Side-chain swaps in a minibinder against a Helicobacter periplasmic protein

The target is a periplasmic protein from Helicobacter, possibly one domain of it.

Target sequence: MKKNSTIWLNILVAFALTPYANTQPLKFTVLLTHSTFFKPGQLRIVSENNFPVIITNIILNGGSSCQLPNDFEALGEEMKGARKDIDANTEAQDTEEDYHRFRGLVDLYQQGVLEHQQHLLRLQQTYQTLQTNHAQNNRIQFWRPLKTWQAFETPNPCKPTQLRSITIETLKNGATTYDLNFR

Starting binder sequence: SAIDILFDEADDLKNPSPEDQAIADEAKEVLEEIREDIESGSGAMSVEEIRDTVRRIVFYIREIFRKQ

Backbone model:
């Protein structure tokens, strides 16, 4: 009995000191949106998890075809887009003031400038965070925090008939793979 | 609402080119998707995404009217 008690105590101590993996199933909704004149088609990932997650990698088709760019490239393009959007809203605001077409629209475009400026700052912070985490673990290729019902969108590199699967890896909550059957 | 005003403006096009008509028709579809997202409470689009989409639609529809 004393030997069994000693073994049991060692097991409890080791078990109490090991970190626990999160065993809750990851839940995401994965959508392909169609391109329109106003918005290019996107791969859209919505978190349905009742806890926050950080997406650290996205692997299409098991890594074989139509891959996403890593998030350094994607964030670089998003930052360029945000700068263009700041300029476009500034120009639209100036046009509205010159022509007086809809006085309320001056405020709409001014709000657009501010929102895109804040978005650009968030992108820059995300890029820096990605750099730090990637330097410590090169398997981290993305850095996309999602709260419940928040979405991540990126231009879809695949035609709908080419996308067969998606694996979503997270920082602390494991990974999940969806088999996709778009017809 | 601003969405209703945009629907009215898109419907008031006179003799648009086929390209401009297709763009106006897509604008109506996108605005209807936004309306449905708001009314359902799904949260599929953030408030910022909705406003940015509306701003782009407003700019383009008004450029079409300017040409008429």
């Amino acid at each position: 009995m004393k030997k069994n008690s000693t073994i049991w105590l060692n097991i409890l101590v080791a078990f109490a000191l090991t970190p626990y993996a999160n065993t809750q199933p990851l839940k995401f909704t994965v959508l392909l949106t169609h391109s329109t004149f106003f918005k290019p088609g996107q791969l859209r990932i919505v978190s349905e998890n009742n806890f926050p997650v950080i997406i650290t990698n996205i692997i299409l088709n098991g890594g074989s075809s139509c891959q996403l760019p890593n998030d350094f490239e994607a964030l670089g393009e998003e930052m360029k887009g945000a700068r263009k959007d700041i300029d476009a809203n500034t120009e639209a605001q100036d046009t509205e003031e010159d022509y007086h077409r809809f006085r309320g629209l001056v405020d709409l475009y001014q709000q657009g400038v501010l929102e895109h400026q804040q978005h650009l700052l968030r992108l820059q912070q995300t890029y820096q965070t990605l750099q730090t985490n990637h330097a410590q673990n090169n398997r981290i290729q993305f850095w996309r925090p999602l709260k419940t019902w928040q979405a991540f969108e990126t231009p879809n590199p695949c035609k709908p008939t080419q996308l067969r699967s998606i694996t979503i890896e997270t920082l602390k909550n494991g990974a999940t793979t969806y088999d996709l059957n778009f017809r | 609402s601003a969405i209703d005003i945009l629907f009215d403006e898109a419907d008031d096009l006179k003799n648009p080119s086929p390209e401009d008509q297709a763009i106006a028709d897509e604008a109506k579809e996108v605005l209807e998707e936004i309306r449905e997202d708001i009314e359902s409470g799904s949260g599929a689009m953030s408030v910022e995404e909705i406003r940015d989409t509306v701003r782009r639609i407003v700019f383009y529809i008004r450029e079409i009217f300017r040409k008429q």

All structures and binding effects here are computed predictions that only experiments could confirm.

The first trial makes the swap Y60A in the binder's third helix. The starting design has no reliable placement on the target, so the partners of Tyr60 are unknown. Y60A is likely a setback. The variant cannot be placed either, leaving no contacts to explain the result, and the start remains the parent sequence, the best design so far.

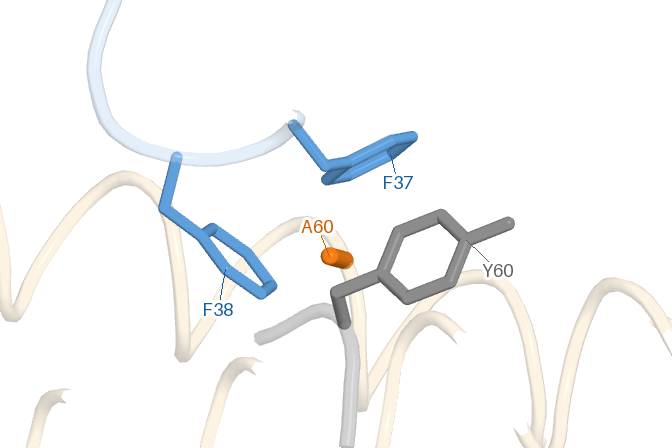
Y60A beside target Phe37 and Phe38, with the old side chain gray, the new one orange and target residues blue. Each close-up shows one of several predicted models, with close polar atoms joined by dashes; the description keeps to bonds found in a majority of the models.

Trial 2 pairs Y60A with V54L, whose original valine also has no known partners. Per the model, the pair probably boosts affinity greatly. Ala60 rests against target Phe37 and Phe38, while Leu54 only grazes target Leu108. Since Y60A alone did not help, V54L makes the difference in this background, perhaps by steadying the binder's helices. Both swaps enter the parent sequence.

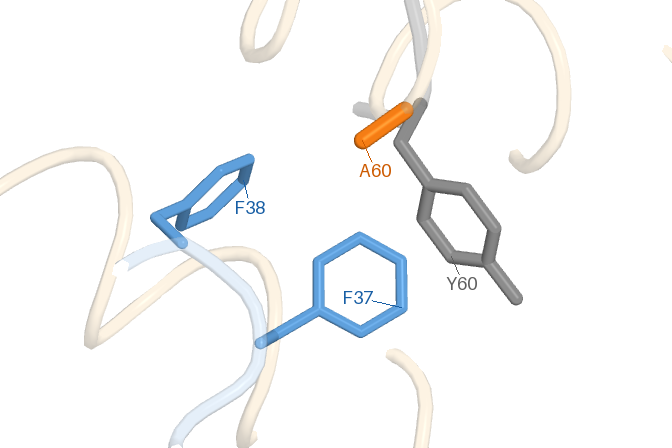
The Y60A swap of this pair, near target Phe37 and Phe38.

In helix 2, binder Glu33 forms a salt bridge with target Lys39. If the binder undergoes E33Y, the complex is predicted to form far less readily. No dependable binding arrangement remains, plausibly because neutral tyrosine cannot replace the charge pairing.

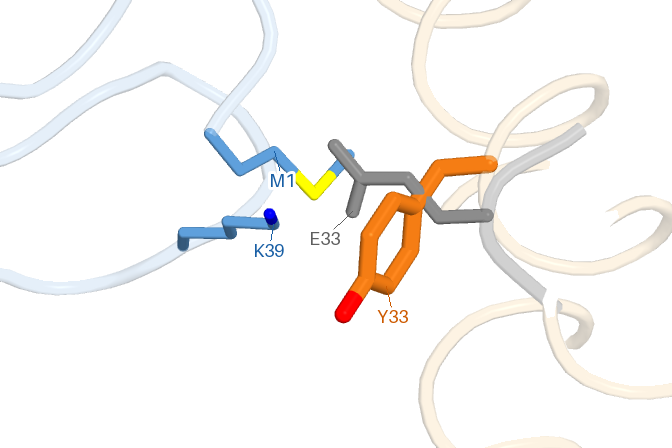
E33Y with target Met1 and Lys39.

Trial 4, R56W, replaces an arginine in helix 3 that hydrogen-bonds to the backbone of target Phe37 and Phe38 and leans on Phe38. Against the parent sequence, the variant loses heavily on predicted affinity. Trp56 hardly reaches Phe38, and binder Arg62 loses its packing on target Phe102. A rigid indole probably cannot reach the backbone as flexible arginine does.

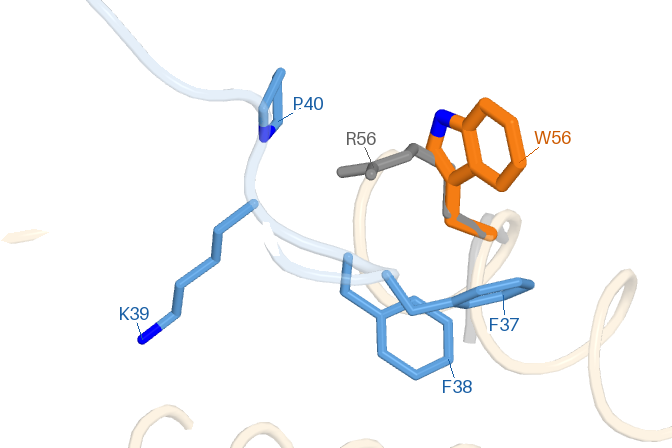
R56W with target Phe37, Phe38, Lys39 and Pro40.

Binder Arg51, also in helix 3, lies against target Leu108 and pairs with target Glu115. Introduced into the binder, R51E gives a computed affinity that is severely compromised. The binder's position becomes uncertain, likely because attraction to Glu115 turns into repulsion.

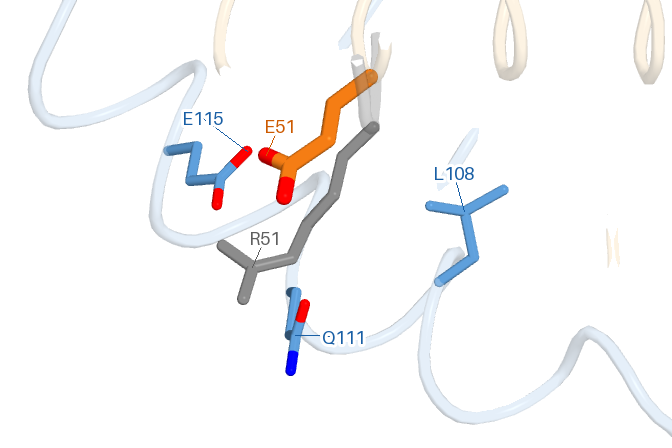
R51E with target Leu108, Gln111 and Glu115.

Trial 6, E48D, shortens a glutamate early in helix 3 that sits against target Glu115. The swap is likely a major setback. Asp48 puts its negative charge close to that of Glu115, and the shorter chain may have less freedom to turn away.

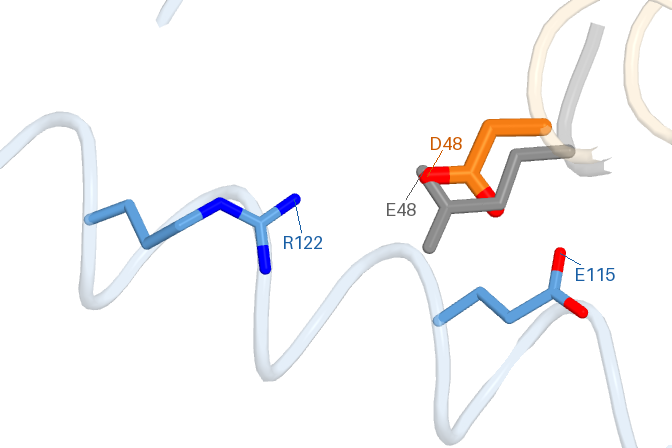
E48D with target Glu115 and Arg122.

Trial 7 combines F59E and E63A in helix 3. Phe59 nestles against target Ala88, Asn89, Ala92 and Tyr109, whereas Glu63 has no consistent partner. In the model, the pair probably lowers affinity sharply, and no clear binding mode emerges. Putting a charge into the ring's largely nonpolar site is a plausible cause, though neither swap is tested alone.

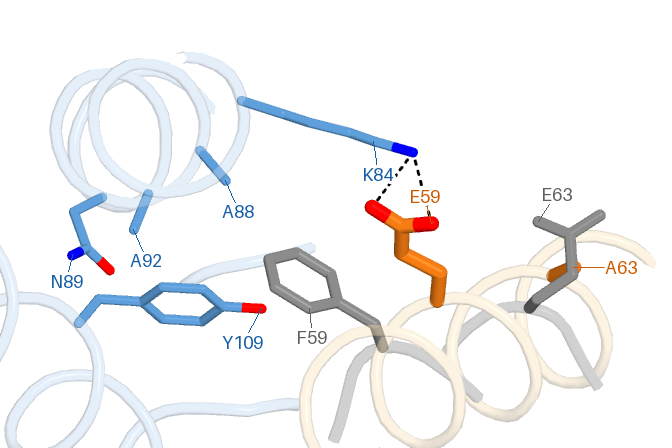
F59E and E63A with target Ala88, Asn89, Ala92 and Tyr109.

Binder Ala27 in helix 2 and Ile57 in helix 3 both touch target Phe38. With A27E and I57F together, the complex is expected to form much less readily. The variant has no trustworthy placement. Two larger side chains may crowd Phe38, but their effects cannot be separated.

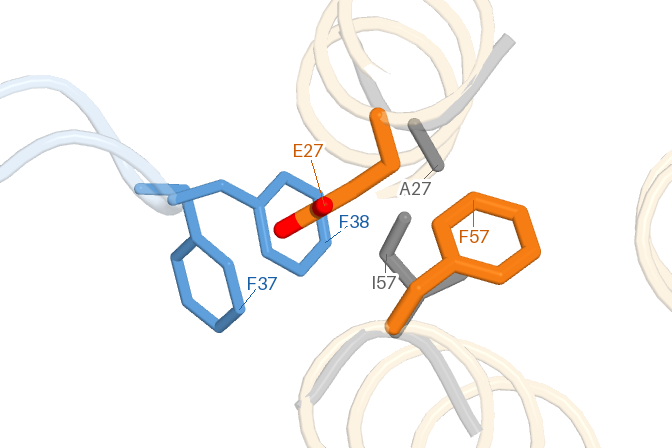
A27E and I57F, laid onto the parent's pose, with target Phe37 and Phe38.

Trial 9, R62W, changes a helix 3 arginine that contacts target Ala92 and Phe102. Compared with the parent sequence, the variant loses on modelled affinity. Trp62 meets target Asp98 and Phe102, and binder Leu54 settles against target Leu108, but binder Phe59 leaves Ala92. The bulky indole may shift how the helix sits.

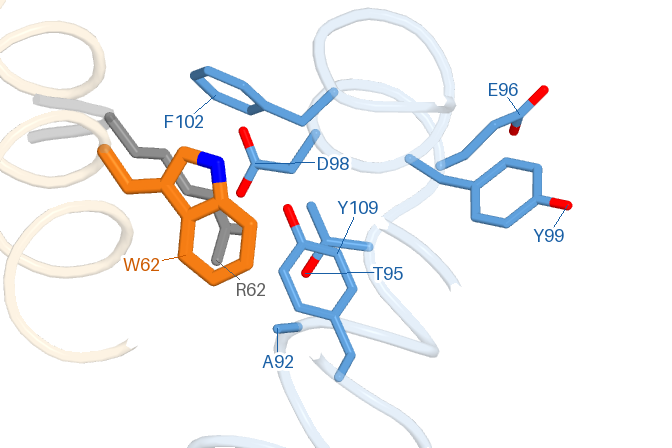
R62W with target Ala92, Asp98, Phe102 and their neighbours.

In helix 2, binder Ile23 lies against target Phe37 and Phe38. I23Q gives a predicted affinity that is badly compromised. Gln23 still touches both rings, and binder Arg66 gains a hydrogen bond to target Tyr99, but binder Ala60 loses Phe37. A polar amide is probably a poor partner for these hydrophobic rings.

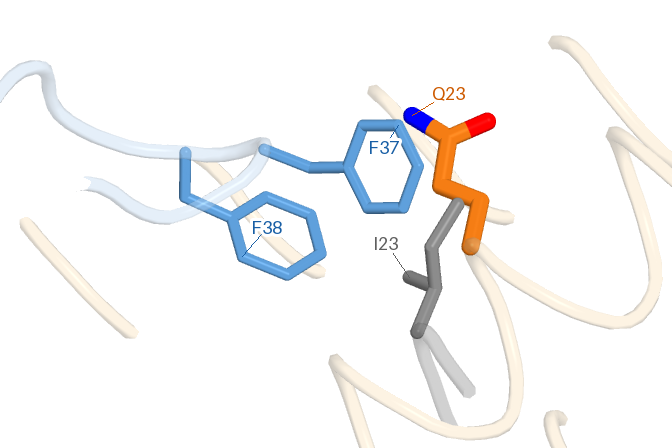
I23Q with target Phe37 and Phe38.

Trial 11, V58S, replaces a helix 3 valine that touches target Phe102 and Tyr109. V58S is likely an improvement. Ser58 stays against Tyr109 and hydrogen-bonds to it, and binder Ile5 gains contact with target Gly104. The new bond may outweigh several costs: binder Phe59 and Ala60 lose target Ala92 and Phe37, respectively, and binder Asp52 nears the like-charged target Glu115. V58S joins the parent sequence.

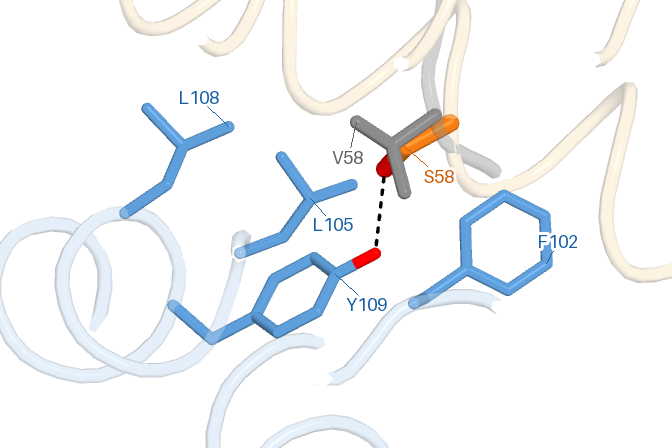
V58S with target Phe102, Leu105, Leu108 and Tyr109.

Binder Arg55, in helix 3, lies along target Leu108 and Gly112, hydrogen-bonds to the Leu108 backbone and forms a salt bridge with target Glu115. Per the model, R55L probably lowers affinity. Leu55 contacts target Asn89, Leu108 and Tyr109, and nearby binder residues gain packing. That apparently fails to repay the loss of arginine's polar bonds and of the hydrogen bond from binder Asp52 to target His116.

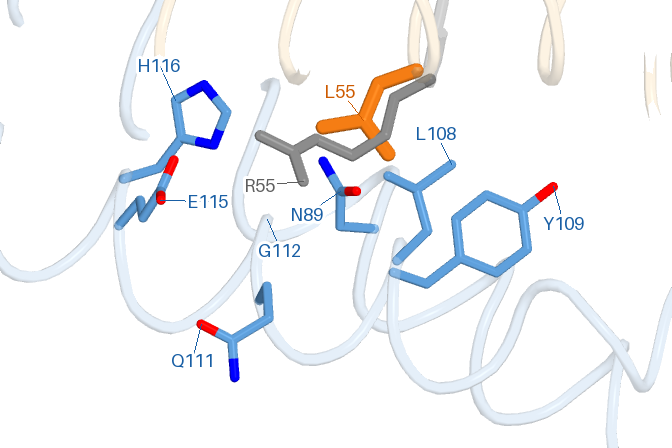
R55L with target Asn89, Leu108, Tyr109, Gly112 and Glu115.

Binder Phe59 now rests on target Ala88, Asn89 and Tyr109. If the binder undergoes F59L, the complex is predicted to form less readily. Leu59 keeps only Tyr109, although binder Arg62 gains a hydrogen bond to the target Ala92 backbone and binder Asp52 no longer sits close to target Glu115. Leucine seems too small to cover the same surface as the ring.

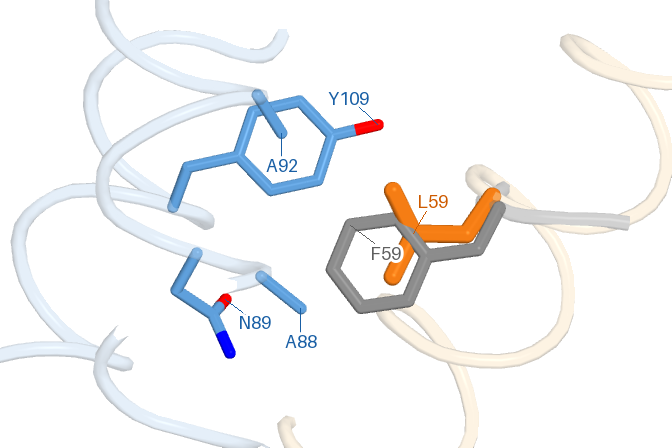
F59L with target Ala88, Asn89, Ala92 and Tyr109.

Trial 14 combines A2V and I23V. Ala2, in helix 1, just brushes target Leu105, and Ile23 contacts target Phe37 and Phe38. Against the parent sequence, this variant loses on computed affinity. Val2 presses on Leu105, Val23 retains both rings, and binder Arg51 and Leu54 gain packing on target Gln111 and Leu108, respectively. These contacts do not explain the loss, and neither swap can be singled out.

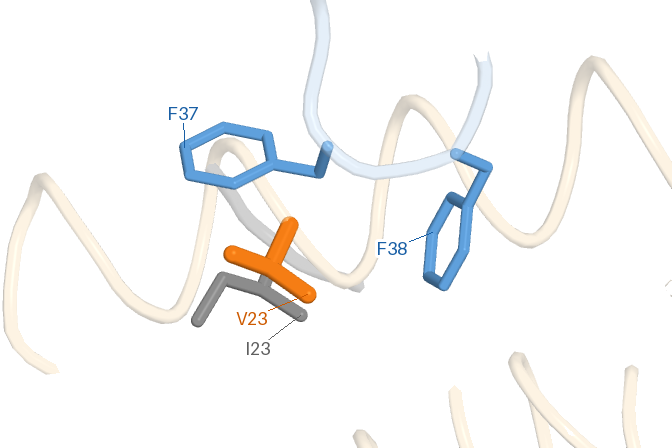
I23V with target Phe37 and Phe38.

In the current parent sequence, Glu48 only skims target Glu115. Introduced here, E48R gives a predicted affinity that is roughly conserved. Arg48 approaches the like-charged target Arg122, while binder Ala60 regains target Phe37. The effects may cancel, and the swap is not kept.

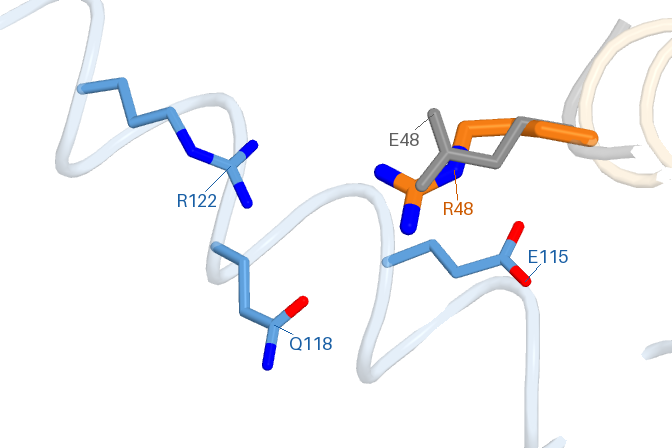
E48R with target Glu115, Gln118 and Arg122.

Trial 16 joins E48D, at that glancing contact, with R55E, which replaces the arginine engaging target Leu108, Gly112 and Glu115. The pair is likely a severe setback. The binder can no longer be placed reliably, perhaps because both acids repel Glu115. E48D already hurt an earlier parent, so R55E cannot be assigned all the blame.

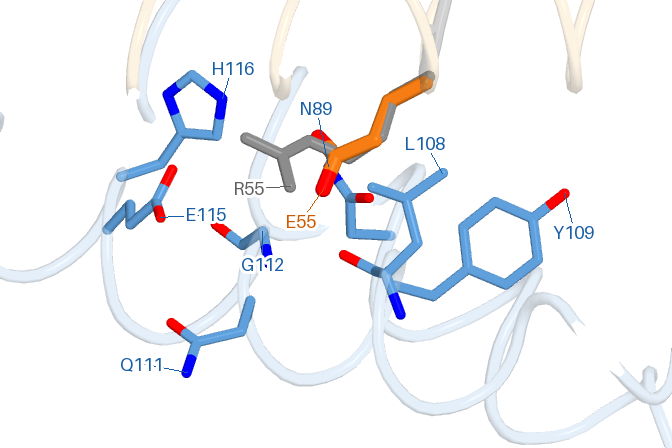
R55E, laid onto the parent's pose, with target Leu108, Gly112, Glu115 and their neighbours.

Trial 17 makes D52E and R62F. Asp52 hydrogen-bonds to target His116 near Glu115. Arg62 touches target Ala92 and Phe102, hydrogen-bonds to Thr95 and pairs with Glu96. In the model, the swaps probably leave affinity about unchanged. Glu52 keeps the His116 bond but nears another target acid, Asp85, while Phe62 lies against target Asp98 and Phe102. Binder Leu54 and Arg55 also gain packing, which may help offset the lost polar bonds. Neither swap is kept.

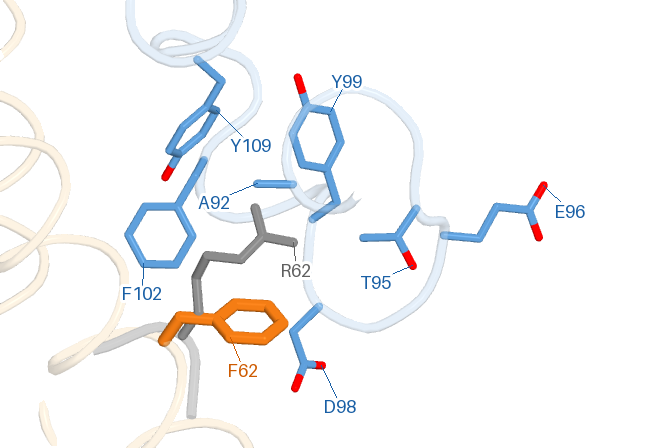
R62F with target Ala92, Thr95, Glu96, Asp98 and Phe102.

The best design overall carries V54L, V58S and Y60A. It ranks far above the start and has a confidently predicted interface.

Final sequence: SAIDILFDEADDLKNPSPEDQAIADEAKEVLEEIREDIESGSGAMSVEEIRDTLRRISFAIREIFRKQ

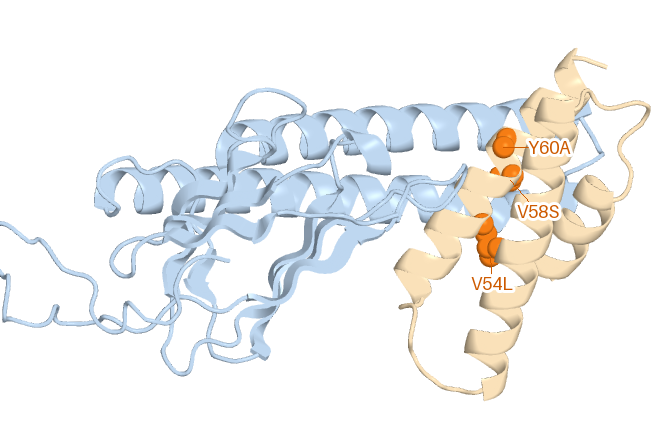
The final complex, with the target pale blue, the binder pale orange and side chains that differ from the start as orange spheres.

Around target Phe37 and Phe38, the predictions favor nonpolar binder side chains: isoleucines at 23 and 57 and small alanines at 27 and 60. Binder Glu26 and Arg56 hydrogen-bond to that loop's backbone, and Glu33 pairs with target Lys39.

Along the target's helices, they favor arginines at binder positions 51 and 55 facing Glu115, an aromatic ring at 59, and a small hydroxyl at 58 for Tyr109. Leucine is preferred at 54 despite little direct contact. Binder Ile5 and Leu6 cover target Leu105, while Glu9, Ile61, Arg62 and Phe65 meet the target's Arg101 and Phe102 loop.

The predictions argue against new acids at binder positions 51 and 55, aspartate at 48, glutamine at 23, tyrosine at 33, leucine at 55 or 59, and tryptophan at 56 or 62. Added packing alone is a poor guide, since several variants gain it and still rank lower.